# A nanobody against a Xanthomonadales tautomerase, swap by swap

## The starting design

The starting design was a 117-residue nanobody (VHH) modelled against a tautomerase enzyme from Xanthomonadales. Every structure and every effect on binding described here was computed by a predictive model, not measured.

Target sequence: MPFTRVAIPAGTPQMQKASIARAVHAAMVATIAIPEDDFFQLLSEYQPGDFHFDRSFLGHLRSDQMVVVQITLRRGRSDAMKRNLYENITLHLGRAADIRPEDVFIYLVENDFSDWSVGGGRMSMEIQMQAGSNVRAA

Starting nanobody: QVQLQESGGGLVEAGGSLRLSCLGSGLNFGNMLFGWFRQAPGKEREFVASIDSGTGSTNYADSVKGRFTISRDNAKNTVYLQMSSLKPEDTAVYYCAGLDLEDYSVWGQGTQVTVSS

Predicted starting complex, target first:
């Protein structure tokens, strides 16, 4: 189960926020095989003066309309899957929310099964296997 | 298809030892959380031990700490449970389970362990 943070410019219309959130999630479902209903995403707005960034780092010319996508997820996915994820997030954001590719900034934070407590102060891996509702078919 | 197959169960005297094995097939074995669970007649299934196959990090129920050791061999797609100092209250069906990166679980069919006094 990933957790996603998306930072967007202040004043982004609510319908565009919804489009951004859905675009990022759809890209993750398509490329890293998470369940569609396994959806944890936090949008936040930034003021123009609160975000400082290099306008041309690695030759990418950025505007004031940057979208930052941070995804925290368990390690073990290949570089090929990650490459495909970045491409699809960027494509979906362009198509669904009119975000320029050069304004999409993505990074991953990888961790382990023991690094999650999603409620009750419980280590999530200790209870996840007991559920049984997401059992793979033989 | 993904499968887990337990083996090594049987009848053992109190104070004895037994090693359970769990062979995985069709799995991304090196990127999973594996566990052993047990269920005695008339009781709910309970956690025994877990291992992160990638890091080797382990966790144990208090009732088995110091007596049981979980381990894995990723090259053989196998998880082990070494049980020692066995007690009659360890009598149960032992299940191997795995959790993958996609939050799906897979369960073995179970193997019977019977500890006689």

Numbering runs sequentially along each chain and follows no antibody scheme.

CDR3 supplied much of the interface. Its L99 and L101, together with L33 of CDR1, gathered around target F113. Binder D100 and E102 formed salt bridges with target R136, and binder D103 paired with target R74. Binder Y104 and S105 lay along the target's C-terminal tail, while framework residues F37 and W107 rested against target M129. In CDR2, D52 sat near another acid, target D112.

Each candidate was built from the best design so far, called the reference, and compared with it.

## L33F

The thing to know about L33F is that it weakened the predicted interaction. The CDR1 leucine had touched target F113, M125 and M129, and with phenylalanine the binder could not be placed reliably. An aromatic ring suits such hydrophobic neighbours chemically, so its bulk was the likelier problem. The swap was dropped.

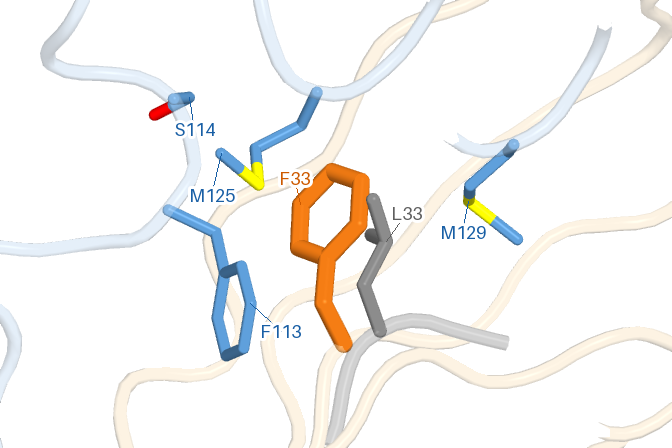
L33F beside target F113, S114, M125 and M129, with the old side chain in gray, the new one in orange and target residues in blue. These views use one predicted model apiece and draw its polar contacts as dashes; the text counts only contacts that most of the models share.

## N31A and G98R

N31A with G98R is worth a look, because the pair impaired modelled binding. Binder N31 had rested on target G76, and G98 in CDR3 had only grazed target M129. The candidate had no dependable pose. Arginine may have crowded the interface, but the swaps' effects could not be separated, and neither was kept.

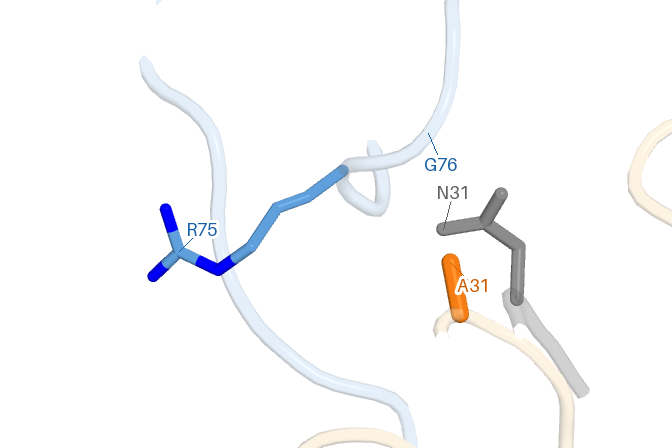
N31A beside target R75 and G76.

## Y104R

When Y104R was introduced, the predicted complex was about as stable as before. The CDR3 tyrosine had lain against target N134 and R136, whereas arginine found no lasting partner, perhaps repelled by R136. Binder D100 and E102 lost their salt bridges to target R136, and binder S105 its backbone hydrogen bond with target N134. The contacts did not explain why these losses cost so little. The reference stood.

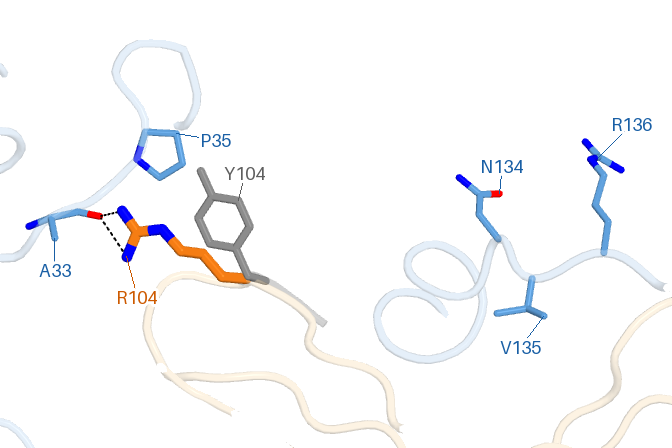
Y104R near target A33, P35, N134, V135 and R136.

## L33I

The outcome of L33I was a less stable predicted complex. Leucine's fit against target F113, M125 and M129 gave way to an uncertain placement of the binder. Isoleucine is the same size but branches nearer the backbone, which suggested that shape mattered here as well as volume. It was discarded.

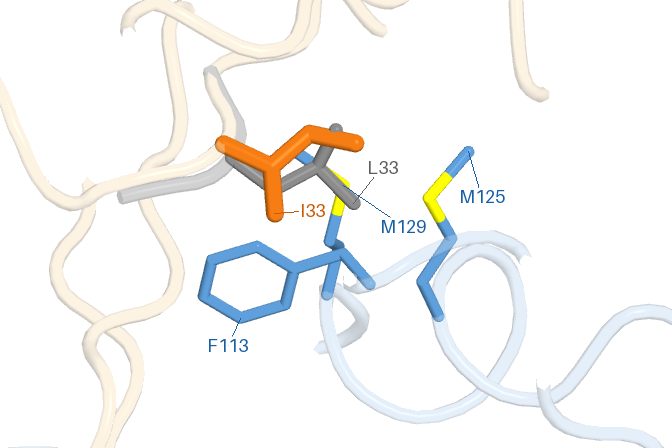
L33I with target F113, M125 and M129.

## G98V

The thing to know about G98V is that it weakened the computed interaction. Glycine had just brushed target M129, and valine left the binding geometry unresolved. As in the arginine candidate, there may have been no room for a side chain, or CDR3 may have needed glycine's backbone freedom. Glycine stayed.

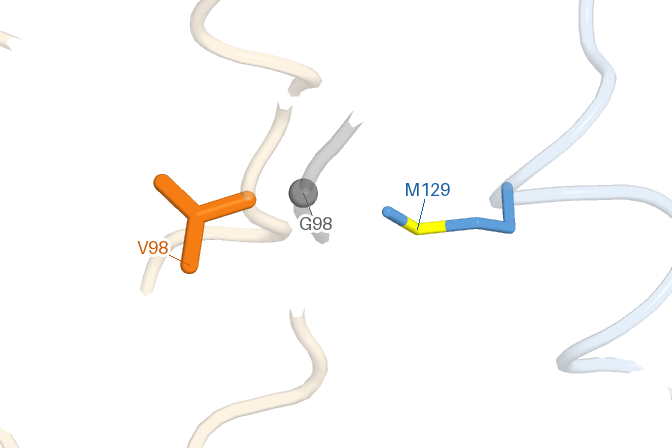
G98V next to target M129.

## L33A

L33A is worth a look, because it improved predicted binding. Alanine kept the contact with target F113 but no longer reached M125 or M129. Elsewhere, binder R45 gained a backbone hydrogen bond to target Q130, binder F47 settled against target E126, and binder D52 bonded to the backbone of target F113. Binder S105 lost its backbone pairing with target R136.

Read alongside phenylalanine and isoleucine, this suggested a cramped site, where a smaller side chain let the surrounding surface seat better. This candidate became the reference.

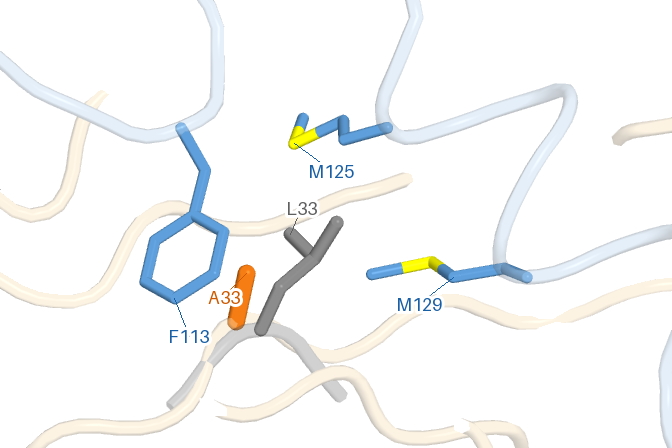
L33A with target F113, M125 and M129.

## T55I and Y104K

When T55I and Y104K were introduced, the modelled complex was about as tight as the reference. T55 in CDR2 had skimmed target D112, and binder Y104 had covered target N134 and R136. Neither replacement held a steady contact. Binder W107 picked up packing against target S133 as binder S105 lost its hydrogen bond to that residue's backbone, so gains may have offset losses. Neither swap was carried forward.

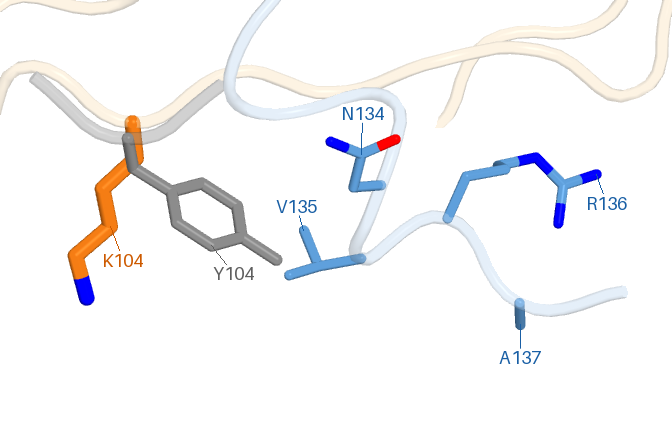
Y104K beside target N134, V135, R136 and A137.

## D52E

The predicted outcome of D52E was a destabilized complex. Glutamate preserved the CDR2 aspartate's hydrogen bonds to target F113 and S114, and its negative charge remained close to target D112. However, its packing shifted from F113 to S114. Binder S53 also came off target F113, and binder S105 lost its bond to the backbone of target S133. The extra methylene may have nudged CDR2 out of place. Aspartate was retained.

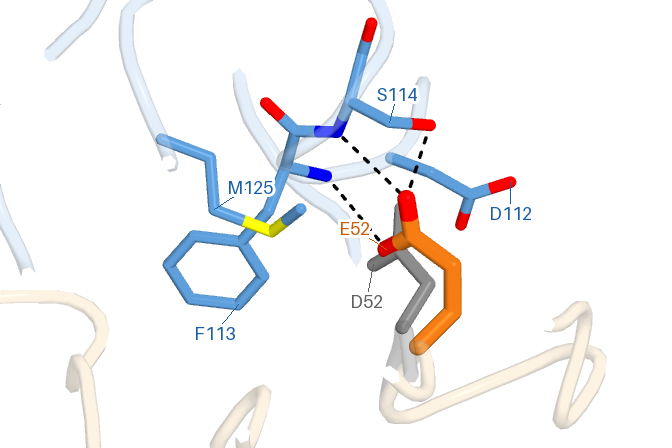
D52E among target D112, F113, S114 and M125.

## N59D

The thing to know about N59D is that it left the predicted interaction essentially alone. In the reference, this CDR2 asparagine leaned on target M123. Aspartate gave up that contact and put a negative charge near target E126. Water can screen like charges at an exposed site, which might explain the tolerance. The reference did not change.

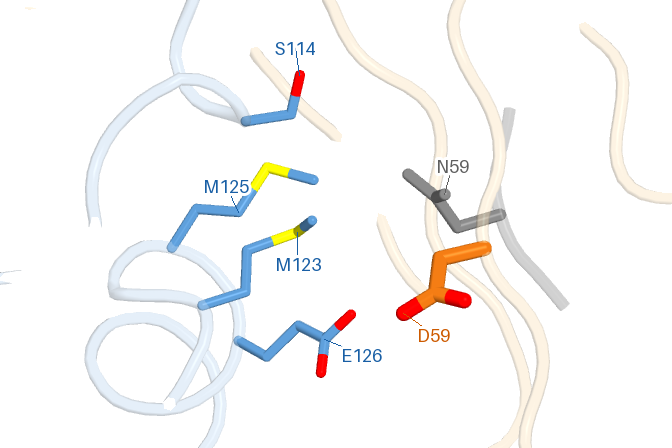
N59D near target S114, M123, M125 and E126.

## L99F

L99F is worth a look, because it severely impaired predicted binding. This CDR3 leucine had nestled among target F113, M125, Q128 and M129, and phenylalanine yielded no trustworthy arrangement of the complex. The largely hydrophobic pocket probably could not accommodate a broad, rigid ring. Leucine stayed.

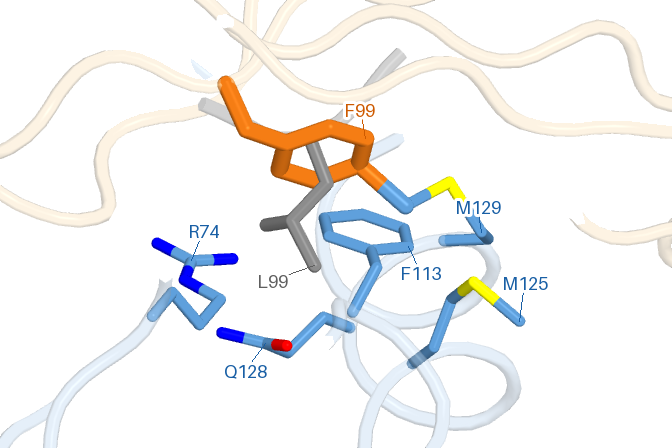
L99F among target R74, F113, M125, Q128 and M129.

## A97L

When A97L was introduced, the computed complex was weaker. At this position at the base of CDR3, both alanine and leucine touched target M129. The losses lay elsewhere: binder R45 no longer bonded to target Q130, binder F47 left target E126, and binder L99 left target M125. The larger side chain may have propped the surfaces apart, and it was not kept.

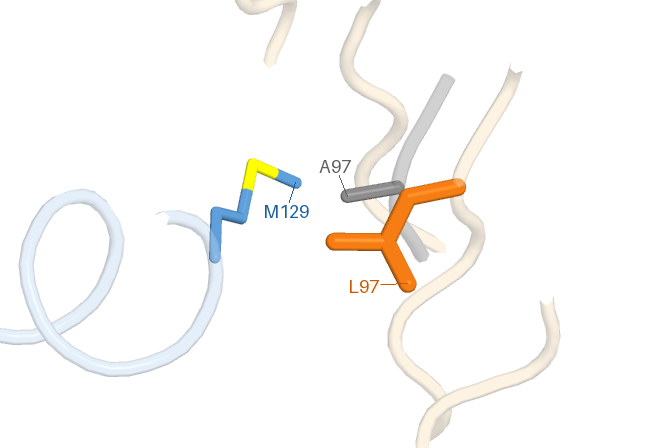
A97L next to target M129.

## S50G

The outcome of S50G was a greatly destabilized predicted complex. This CDR2 serine had made only glancing contact with target M125 and E126, yet with glycine the binder had no reliable placement. Such light contacts did not explain so large an effect, though glycine may have loosened the strand supporting CDR2. Serine was retained.

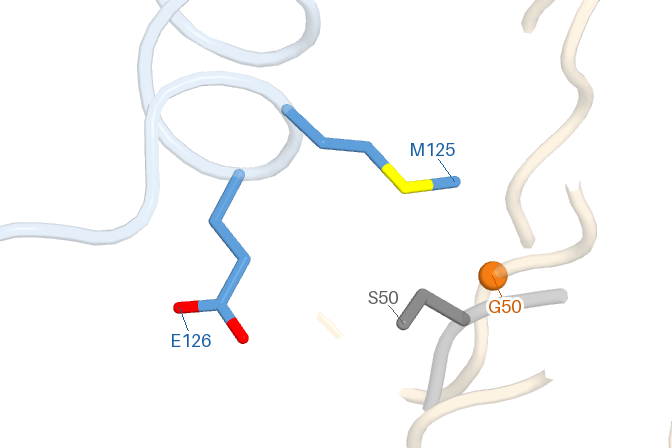
S50G near target M125 and E126.

## L99F and E102I

The thing to know about L99F with E102I is that the pair sharply weakened the modelled interaction. Binder L99 had filled the pocket beside target F113, while binder E102 had touched target A33 and formed a salt bridge with target R136. No credible pose emerged. Isoleucine cannot make that bridge, but L99F alone had already been very damaging, so little could be concluded about position 102. Both swaps were dropped.

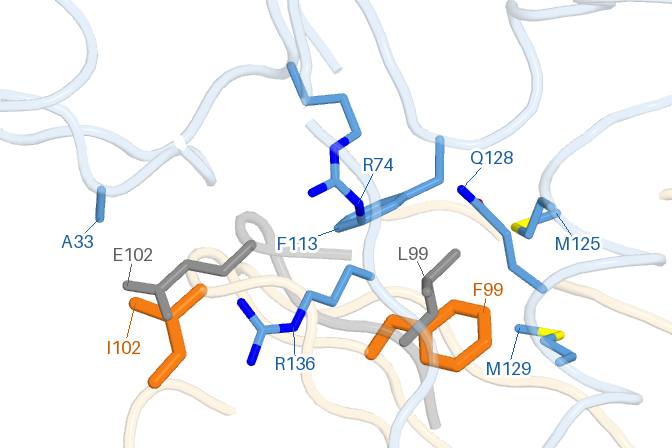
L99F and E102I with target A33, F113, M125, Q128, M129 and R136.

## L99S

L99S is worth a look, because it greatly impaired computed binding. A short, polar serine replaced the leucine lodged against target F113, M125, Q128 and M129, and the binder's position became uncertain. Serine probably left the pocket underfilled, where phenylalanine had seemed to overfill it. The reference stood.

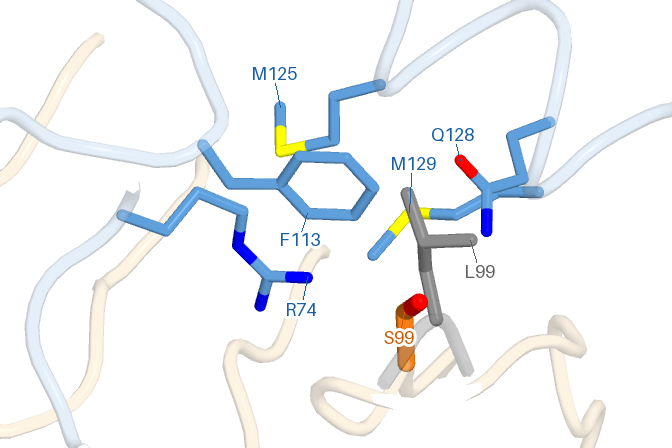
L99S among target R74, F113, M125, Q128 and M129.

## L99N and D100P

When L99N and D100P were introduced, the predicted complex was far weaker. Binder L99 had occupied its pocket and binder D100 had paired with target R136, but the candidate could not be positioned with confidence. Asparagine is close to leucine in shape yet polar, and proline removes the charge while restricting the backbone. Either could have contributed, and neither was kept.

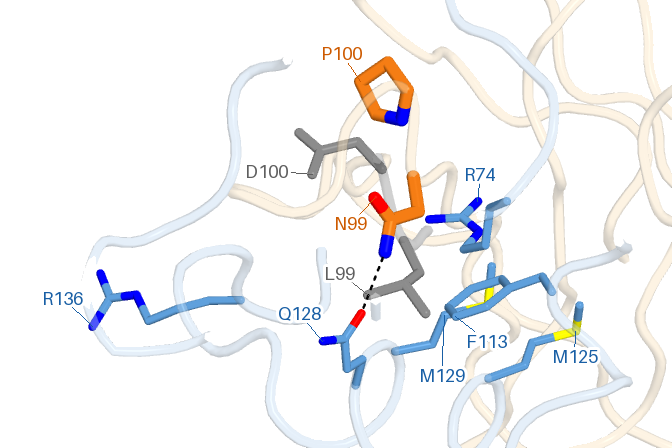
L99N and D100P with target F113, M125, Q128, M129 and R136.

## S53P and S57R

The outcome of S53P with S57R was a more stable predicted complex. In CDR2, S57 had scarcely reached target S114. Arginine hydrogen-bonded to it, lay against target D112, and formed salt bridges with target D112 and D115. Proline at binder position 53 kept serine's contact with target F113. Nearby, binder T55 gained packing against target D112, while binder D52 lost its packing and hydrogen bond with target F113.

A long, positive side chain suited this acidic patch, and proline may have stiffened the loop, but neither swap was tested alone. Both entered the new reference.

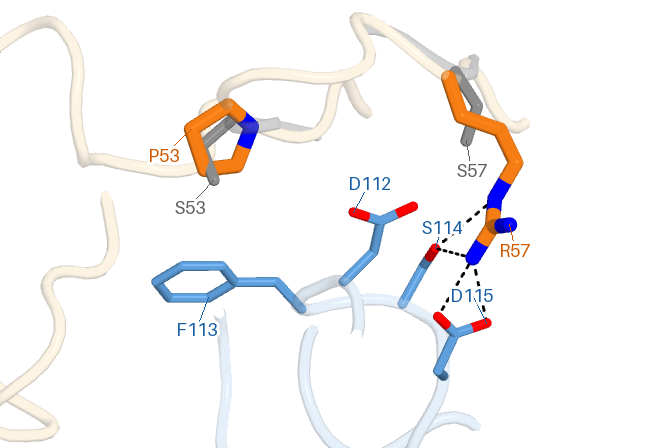
S57R and S53P beside target D112, F113, S114 and D115.

## G54I

The thing to know about G54I is that it strengthened the predicted interaction. This CDR2 glycine had held no consistent contact, whereas isoleucine reached target R75. Binder W107 also gained contact with target G132. Arginine has a hydrocarbon stem beneath its charged tip, which plausibly offered isoleucine a nonpolar surface. This candidate became the reference.

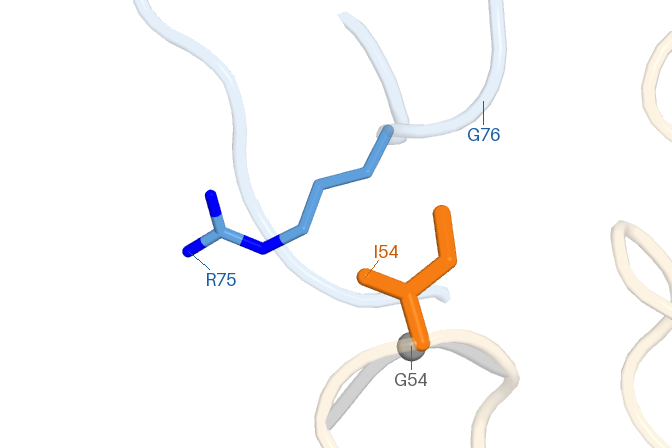
G54I beside target R75 and G76.

## S105L

S105L is worth a look, because it impaired modelled binding. The CDR3 serine had hydrogen-bonded to the backbone of target S133, and leucine instead pressed against target M129 and G132. Binder D52 and L101 gained hydrogen bonds to target F113 and R74 respectively, but binder Y104 lost its bond to the backbone of target N134. Leucine's bulk may have disturbed the fit along the tail by more than the new contacts repaid. Serine stayed.

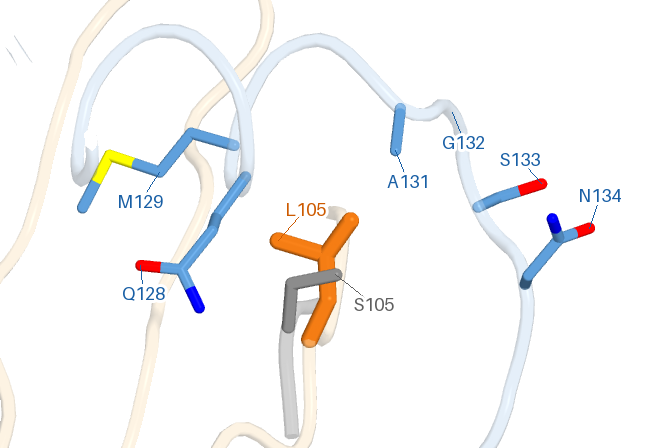
S105L near target M129, G132, S133 and N134.

## The final design: L33A, S53P, G54I and S57R

The best design carried L33A, S53P, G54I and S57R. It was predicted to bind far better than the starting nanobody, and its interface was modelled with confidence.

Final nanobody: QVQLQESGGGLVEAGGSLRLSCLGSGLNFGNMAFGWFRQAPGKEREFVASIDPITGRTNYADSVKGRFTISRDNAKNTVYLQMSSLKPEDTAVYYCAGLDLEDYSVWGQGTQVTVSS

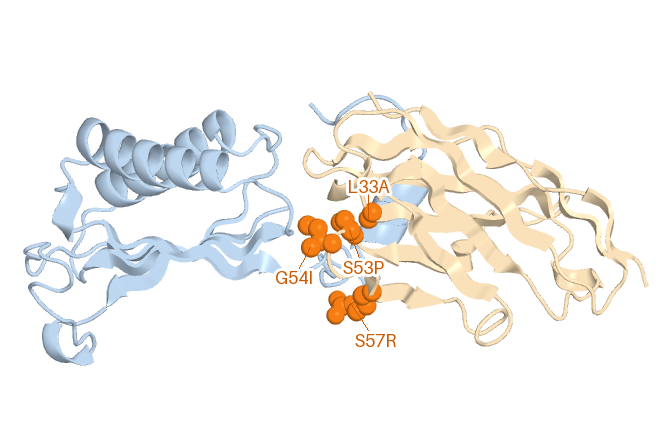
The whole final complex, with the target in pale blue, the binder in pale orange and the side chains that differ from the start as orange spheres.

## What this target wants from a binder

The predictions favored a closely fitted hydrophobic core against target F113, M125 and M129. Leucine at binder position 99 far outperformed both an aromatic and a small polar replacement. Around it, small residues did best: alanine at 33 and 97, and glycine at 98. Binder L101, F37 and W107 completed this surface, and binder D103 paired with target R74, although none of these was varied.

In CDR2, the predictions favored hydrophobic isoleucine at 54 against target R75, and proline at 53 combined with arginine at 57, the latter facing target D112 and D115. They also preferred serine to glycine at 50 and aspartate to glutamate at 52. Along the target's tail, a small hydrogen-bonding serine suited binder position 105, while position 104 tolerated change without benefit.

The main changes to avoid, on these predictions, were replacing binder L99, stripping the side chain from S50, and adding bulk at 33, 52, 97, 98 or 105. Larger side chains appeared in improved designs where the old residue had made little contact and there seemed to be room to reach the target.